# Fitting a minibinder to a 2Fe-2S ferredoxin

The surface this binder covers is built around a β-sheet rich in nonpolar side chains, flanked by helices and loops that carry lysines and arginines. It belongs to a 2Fe-2S ferredoxin from Pirellulaceae, and the binder is a 91-residue miniprotein. Every structure and binding effect described here is computed, and nothing has been measured.

Target sequence: MKDDAGARKSAAESPADRSGADRLAPLPKPDLKSARSRSKKLGLGPGQKVILMCMDRKTAKCASGKEMAAAWKHLKSRMKQWGLKSSKSNDSVRAMRVAVGCIGVCRGGPIMAVMPDGLWYGSCTPQVIDRILKEHVIDGRPVTSHLISPIDLA

Starting binder: MSEREEELEEEFFREASRIVEKFLGGRIEEVFFLIPFDPNTFLVMFKASNGEVYALYFNKSSNLLMLFKVDPEYQDDDYSVQPFSSLESPQ

This is the structural model for those sequences.
Amino acid sequence: MKDDAGARKSAAESPADRSGADRLAPLPKPDLKSARSRSKKLGLGPGQKVILMCMDRKTAKCASGKEMAAAWKHLKSRMKQWGLKSSKSNDSVRAMRVAVGCIGVCRGGPIMAVMPDGLWYGSCTPQVIDRILKEHVIDGRPVTSHLISPIDLA
Amino acid sequence: MSEREEELEEEFFREASRIVEKFLGGRIEEVFFLIPFDPNTFLVMFKASNGEVYALYFNKSSNLLMLFKVDPEYQDDDYSVQPFSSLESPQ
């Protein structure tokens, strides 16, 4: 009603350190210390790549469920064979994989993304996955022929 | 020393919470992990107040935001993110 500080709510700015007037509330009490501890136990951190693979088999818009399952199985197998799992690192690159639901990429699957780079790949057959793991995840060179997002190479 | 890291992670959590409120209309109820790739880039996996699990990637430098729905039943690795509160009874 009389939100006397409310007149300046929702400035559309990018708020690096705005927190006071619009929504200073106690954080919901998720256990960030436990989450951080779990992340460290899994080897998750600044040097790790996180591979996201679209596994929305219910809609199967980007690829068939069989193609997506085969890609996932191949990714899992190759990461193990090449020692890329974070719990078994014997190299300078560690990786984690997470299956995610597809969020609007309608064709050209299986779909895979590599974080933190934020790059997306399409047509991720087993052969393409091997190239992504070797060239991008291990060597740091994106496989540009299969990118489906803007590329920003270092 | 680690006080700075905790401050950054809390800042990332607040930012994630604002994003979740804006795009999902709720809040983050449980964080499974949070990965600070650098001072401007993070990924967080969490349970939202709508009962669903998400992964959120945000890069503040490029203003690149990605929000992914996660189905715990698709995870089949020994490090699969099985929440303490067992979202869907790990299989």

At the start, the binder's first helix and first strand lie against target residues P28 to G45. Its sheet presents F37, Y57, M66 and F68 to a nonpolar patch that includes target V50, V100, M115 and W120. A largely acidic binder loop, spanning Y74 to Y79, reaches toward target W72, K76, K85 and R97.

Each design applies script-chosen substitutions to the incumbent, the best binder so far, and is compared with it.

## Design 1

With E9->S, R14->A, D76->V and D78->E, the binder underperforms the starting design in silico. Three salt bridges disappear: binder E9 to target R36, D76 to target K76, and D78 to target K85. Valine also forfeits the hydrogen bond from D76 to target W72, and the pose shifts. Binder position 14 has no steady contact either way. Lost charge pairing is a plausible cause, though no single substitution can be blamed.

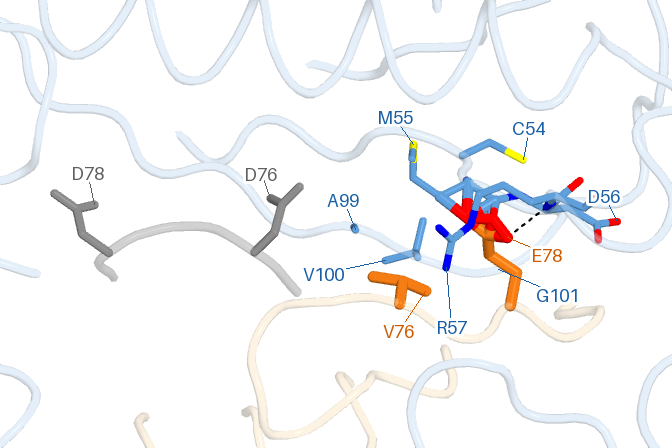
D76->V and D78->E near target M55, R57 and A99, with the old binder laid onto the new pose; old side chains are gray, new ones orange and target residues blue. Dashes in these pictures mark polar contacts in a single prediction; the text follows the consensus of the predictions, so the two can differ.

## Design 2

F32->A, F68->G and Y79->Q reduce predicted binding. Binder position 32 keeps its backbone hydrogen bond to target R38, but glycine at 68, on the fourth strand, gives up the ring that rested on target L52, V100, I103 and W120. Glutamine at 79 leaves target L42, M96 and R97 for M79 and K85. The binder repositions, probably because it has shed so much nonpolar packing.

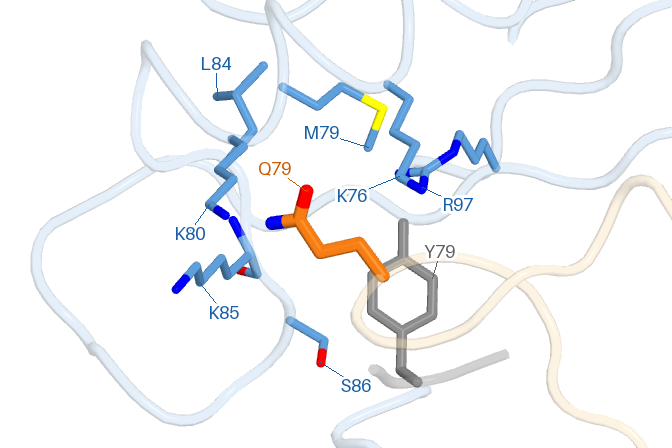
Y79->Q near target M79, K85 and R97, with the old binder superposed on the new pose.

## Design 3

The substitutions F13->M, E21->M and I35->E come out behind in the prediction, with no reliable pose to inspect. In the incumbent, binder F13 sits on target P28, P30 and L32, I35 lies against target L44 and G45, and E21 has no steady partner. A charge in place of I35 could be costly in that nonpolar setting, but this remains a guess.

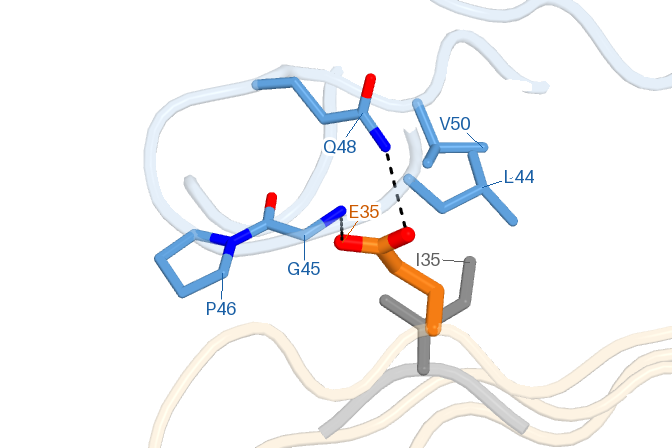
I35->E with target L44, G45, P46, Q48 and V50.

## Design 4

Combining E6->I, F13->Y, Y74->D and Q75->N leaves predicted binding essentially unchanged. Binder D74 still touches target M55 and adds a salt bridge to R57, while N75 preserves the hydrogen bond to the backbone of target A99. In the binder's helix, Y13 packs only on target P30, and position 6 still just grazes R36. Small gains and losses may cancel.

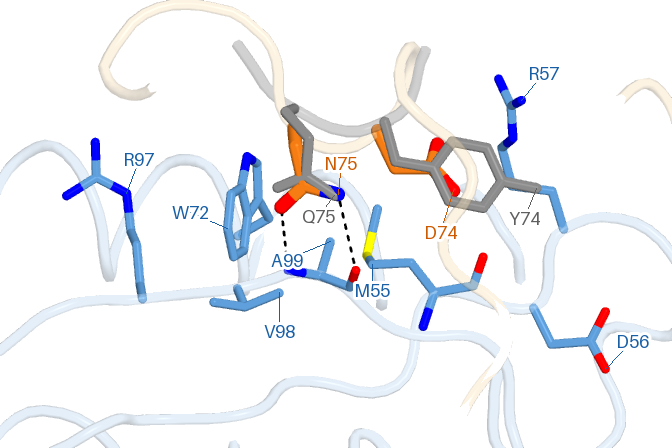
Y74->D and Q75->N beside target M55, R57 and A99.

## Design 5

Y57->F, on the third strand, outperforms the incumbent in silico. The ring stays on target M115 and P116 but loses its hydroxyl's hydrogen bond to the P116 backbone. Elsewhere, binder L43, V70 and D71 gain packing on target V50, V98 and A99 respectively, while binder F37 leaves M115. The local contacts do not explain the gain, which may reflect a subtle resettling of the sheet. This design becomes the incumbent.

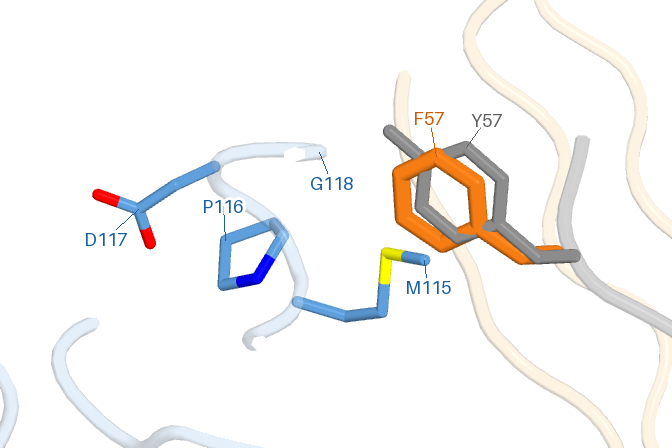
Y57->F next to target M115, P116, D117 and G118.

## Design 6

After F57->M, K69->Y and Y79->D, the modelled interface deteriorates sharply. Binder M57 still reaches target M115 and P116, and position 69 retains its backbone bond to target G101. The conspicuous loss is at 79, where tyrosine lay against target K85, M96 and R97 and bonded to the R97 backbone. Aspartate holds on to none of them, and the pose moves. A negative charge seems a poor replacement for the ring, even among basic neighbors.

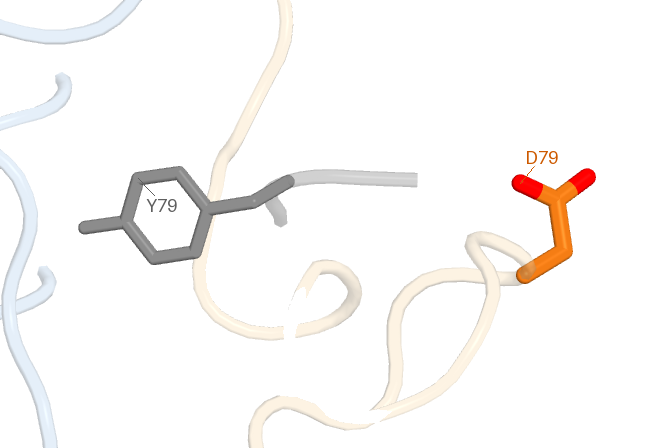
Y79->D with the old binder overlaid on the new pose, and no target residue near enough to draw.

## Design 7

Y74->E alone makes no appreciable difference to predicted binding. The tyrosine touched target M55, R57, A69 and W72 and hydrogen-bonded to R57, whereas glutamate makes just a salt bridge to R57. Nearby, binder D76 gains a hydrogen bond to target W72 as D71 loses its hold on target A99. Here charge pairing appears to be a fair trade for aromatic packing.

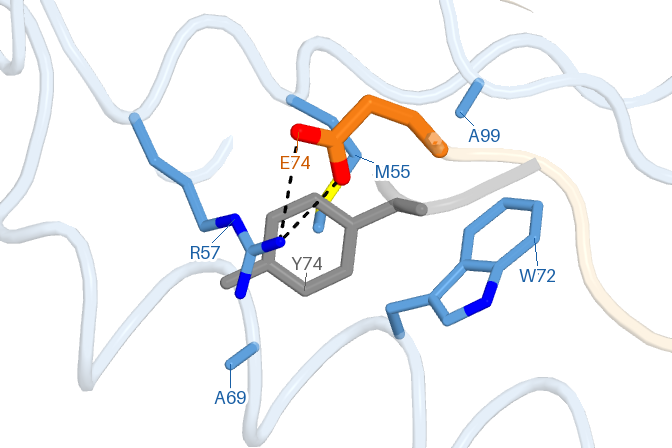
Y74->E among target M55, R57, A69 and W72.

## Design 8

The F37->K variant is expected to be a much weaker binder. Phenylalanine at this first-strand position packs against target V50 and P116. Lysine keeps P116 and reaches D117, bonding to its backbone, but abandons V50. The pose shifts, and binder M66 comes off target M115. Since this is the only substitution, the inference is fairly direct: a new polar contact does not make up for the hydrophobic ring.

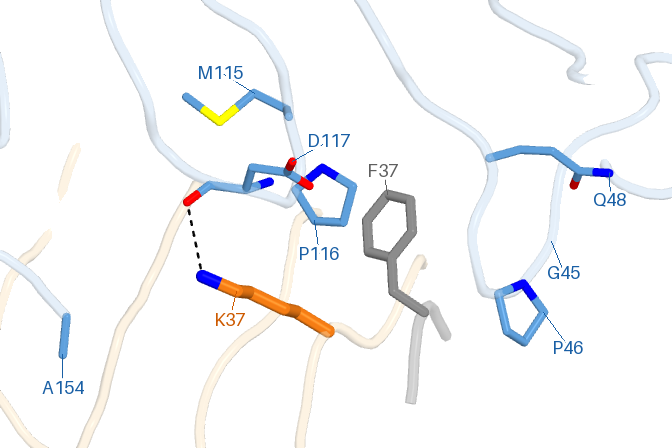
F37->K near target Q48, M115, P116 and D117.

## Design 9

R27->E, F68->L and Y74->E finish about level with the incumbent in the prediction. Binder position 27 touches target L27 with either charge, and E74 again pairs with target R57. Leucine at 68 keeps only target V100 from the patch that phenylalanine covered. Set beside the glycine in design 2, this suggests that a smaller hydrophobic side chain can suffice.

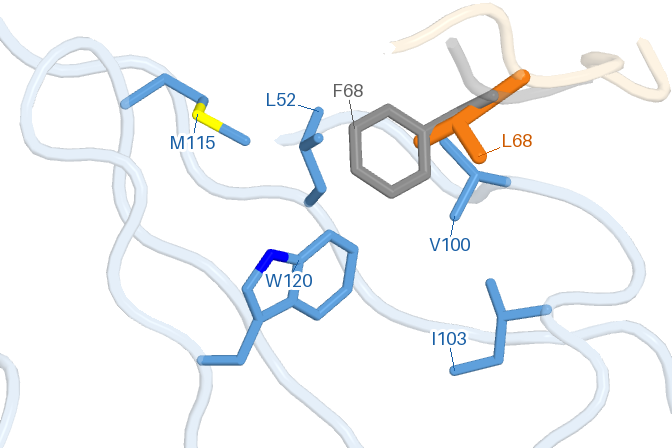
F68->L facing target L52, V100, I103 and W120.

## Design 10

With L34->I, F57->Y and D71->I, predicted binding is improved. Binder I71, in the loop after the fourth strand, keeps the backbone hydrogen bond to target A99 and extends its packing from M55 and A99 to V100 and G101. A branched hydrophobe plausibly suits these neighbors better than aspartate does. Binder Y57 recovers its bond to target P116, while I34 loses the backbone bond to target S39.

Position 71 is an attractive explanation, but it is not isolated. All three substitutions carry forward, reversing the one from design 5.

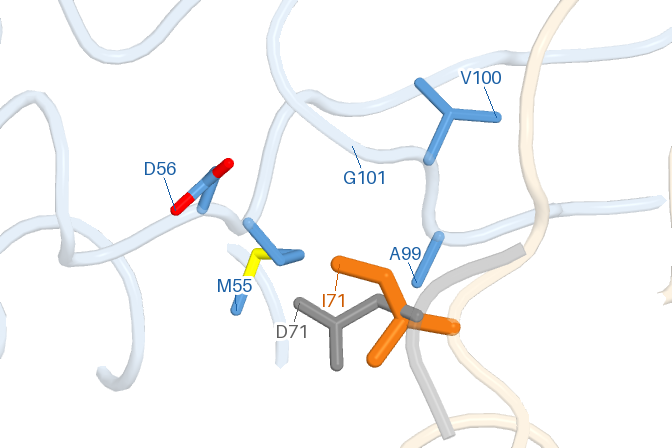
D71->I against target M55, A99, V100 and G101.

## Design 11

M45->L, I71->N, D78->L and Y79->N give what is expected to be a weaker binder. Binder L45 only brushes target V98, where methionine packed. Asparagine at 71 adds a hydrogen bond to the target M55 backbone but gives up V100 and G101. Binder positions 78 and 79 lose all steady contact, including the salt bridge to target K85, and the pose changes. The damage may well be shared.

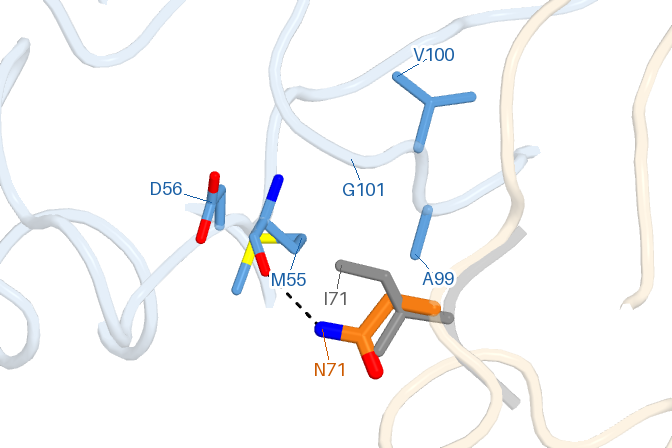
I71->N alongside target M55, D56, A99 and V100.

## Design 12

For F13->Y, predicted binding is about the same. Both rings pack from the binder's helix onto target P30 and L32, and the hydroxyl finds no partner. As in design 4, the site seems to accept either aromatic residue.

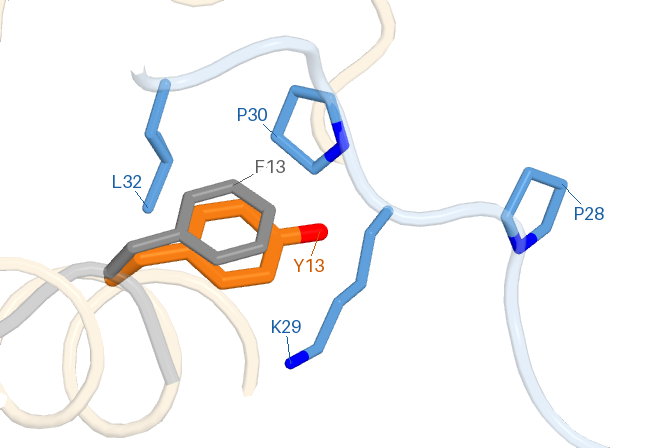
F13->Y beside target P28, K29, P30 and L32.

## Design 13

The set E29->L, E30->G, Y57->A and F68->Y underperforms in silico. Binder positions 29 and 30 merely skim target P30 before and after, and Y68 keeps most of the phenylalanine's contacts, losing target M115. Alanine at 57 is too short to reach target M115 or P116. That loss is the likeliest cause, although a hydroxyl in the nonpolar patch at 68 could contribute.

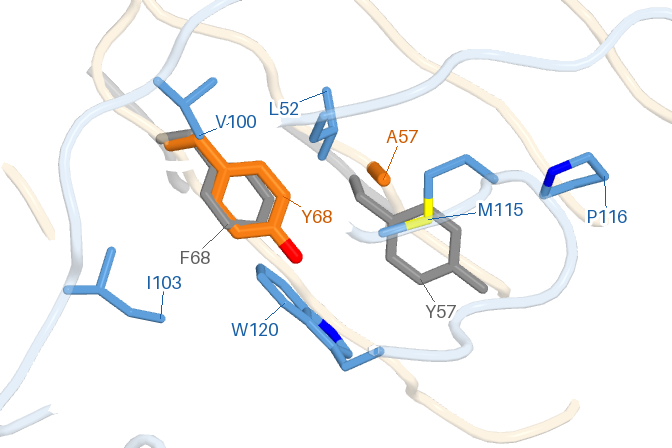
F68->Y and Y57->A with target V100, M115, P116 and W120.

## Design 14

E29->L, K69->E, I71->R and Y74->W come out far behind in the prediction. Binder position 29 stays peripheral, and 69 keeps its backbone bond to target G101. Arginine at 71 loses every steady contact, including the backbone bond to target A99. Binder W74 now lies on target A99, V100 and G101, formerly covered by I71, and lacks the tyrosine's bond to R57. Filling that space from another position apparently does not compensate.

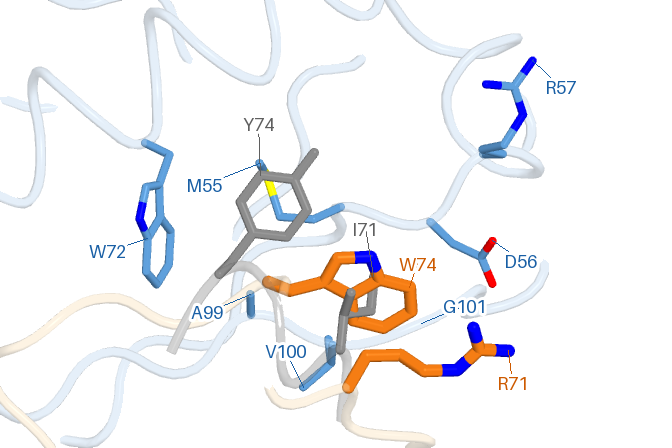
Y74->W and I71->R around target M55, R57, A99, V100 and G101.

## Design 15

R14->E, E29->R and P36->R leave the modelled interface neither better nor worse. Binder position 14 has no steady contact, while 29 and 36 only graze the target near P30 and G45. Such marginal involvement probably explains why even charge reversals are tolerated.

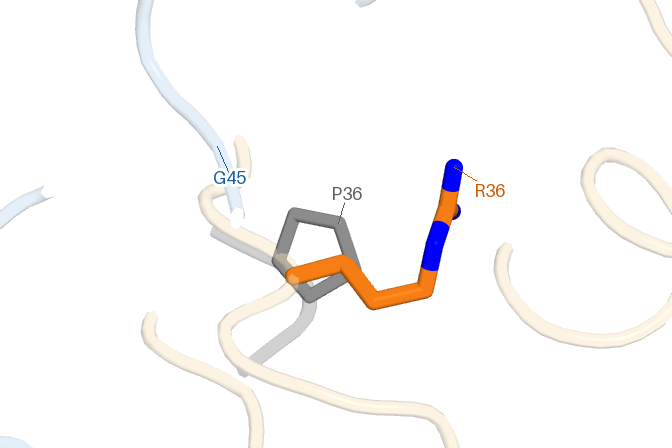
P36->R near target G45.

## Design 16

With F32->H, Y57->L, Y74->F and P83->E, predicted binding is greatly reduced. Binder H32 retains the backbone bond to target R38, and 83 stays away from the target. Leucine at 57 keeps target M115 but loses both packing and hydrogen bonding at P116. Binder F74 packs much as tyrosine did, without the bond to target R57. These two losses may add up, though the contacts do not fully account for so large a drop.

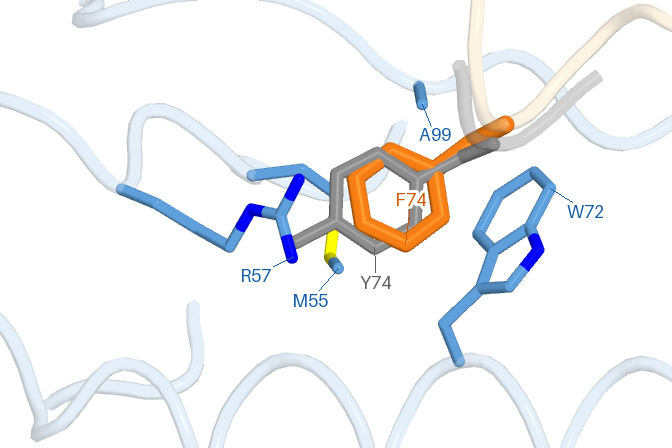
Y74->F among target M55, R57, W72 and A99.

## Design 17

R27->K, K69->R and D78->E perform on a par with the incumbent in silico. Each keeps its charge and main contact: binder 27 with target L27, 69 with the G101 backbone, and 78 with K85. Glutamate can therefore form the K85 bridge, suggesting that its loss in design 1 depended on the wider context.

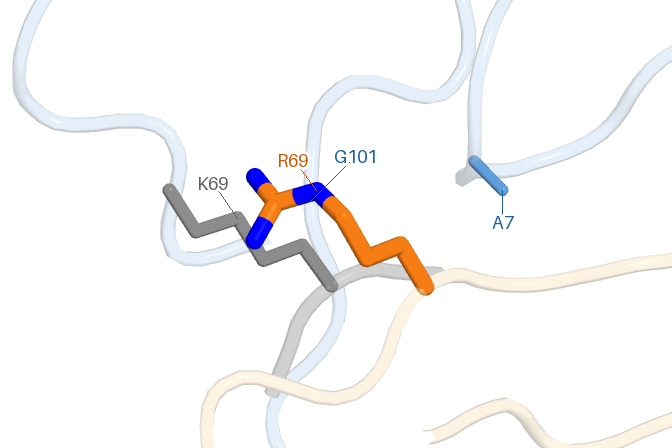
K69->R with target A7 and G101.

## Design 18

F68->L, K69->P, Y74->E and Q82->P come out ahead in the prediction. Binder L68 packs on target V100 and W120, and E74 touches target M55 while forming a salt bridge with R57. Binder P69 keeps the backbone bond to target G101, presumably through its carbonyl, since proline has no amide hydrogen. Binder P82 makes a new contact with target R38, and M66 and I71 pick up target G118 and D56.

The substitutions at 68 and 74 were part of a neutral result in design 9, so the prolines are tempting candidates, perhaps stiffening the chain. Neither is tested alone, however, and the background has changed. All four are kept.

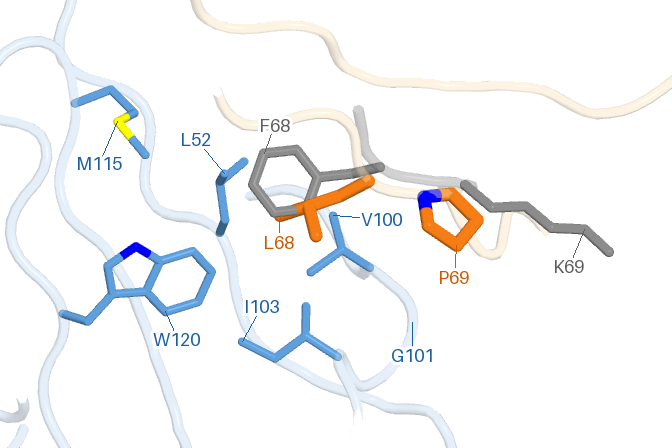
F68->L and K69->P against target V100, G101, I103 and W120.

## The resulting binder

Design 18 is the best overall. Its interface is predicted with confidence, and it is expected to be a much stronger binder than the starting design. It carries L34->I, F68->L, K69->P, D71->I, Y74->E and Q82->P.

Final binder: MSEREEELEEEFFREASRIVEKFLGGRIEEVFFIIPFDPNTFLVMFKASNGEVYALYFNKSSNLLMLLPVIPEEQDDDYSVPPFSSLESPQ

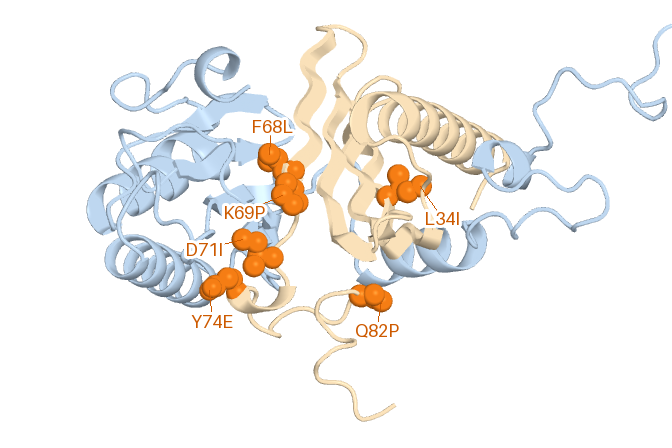
The whole final complex, with the target pale blue, the binder pale orange and side chains that differ from the start shown as orange spheres.

## What this target wants

The predictions favor a hydrophobic center. Binder F37 near target P116 has the clearest support, since lysine alone is very costly there. Position 57 does best with phenylalanine or tyrosine against target M115 and P116, and position 68 with leucine or phenylalanine against V100 and W120. Isoleucine suits binder 71 beside target V100 and G101, and either F or Y serves at 13 on target P30 and L32.

Around that center, the models favor acidic residues facing the target's basic ones: binder E9 with R36, D76 with K76, and D or E at 78 with K85. Binder 74 works with tyrosine or an acid that can bond to target R57. Tyrosine is preferred at binder 79, against target K85 and M96, as every design that replaces it falls behind. Backbone bonds from binder 32 and 69 to target R38 and G101 survive very different side chains.

The predictions argue against charges at binder 35, 37 and 71, against cutting 57 or 68 down to alanine or glycine, and against stripping the salt bridges at the rim. Apart from position 37, these warnings come from combined substitutions and are correspondingly less certain.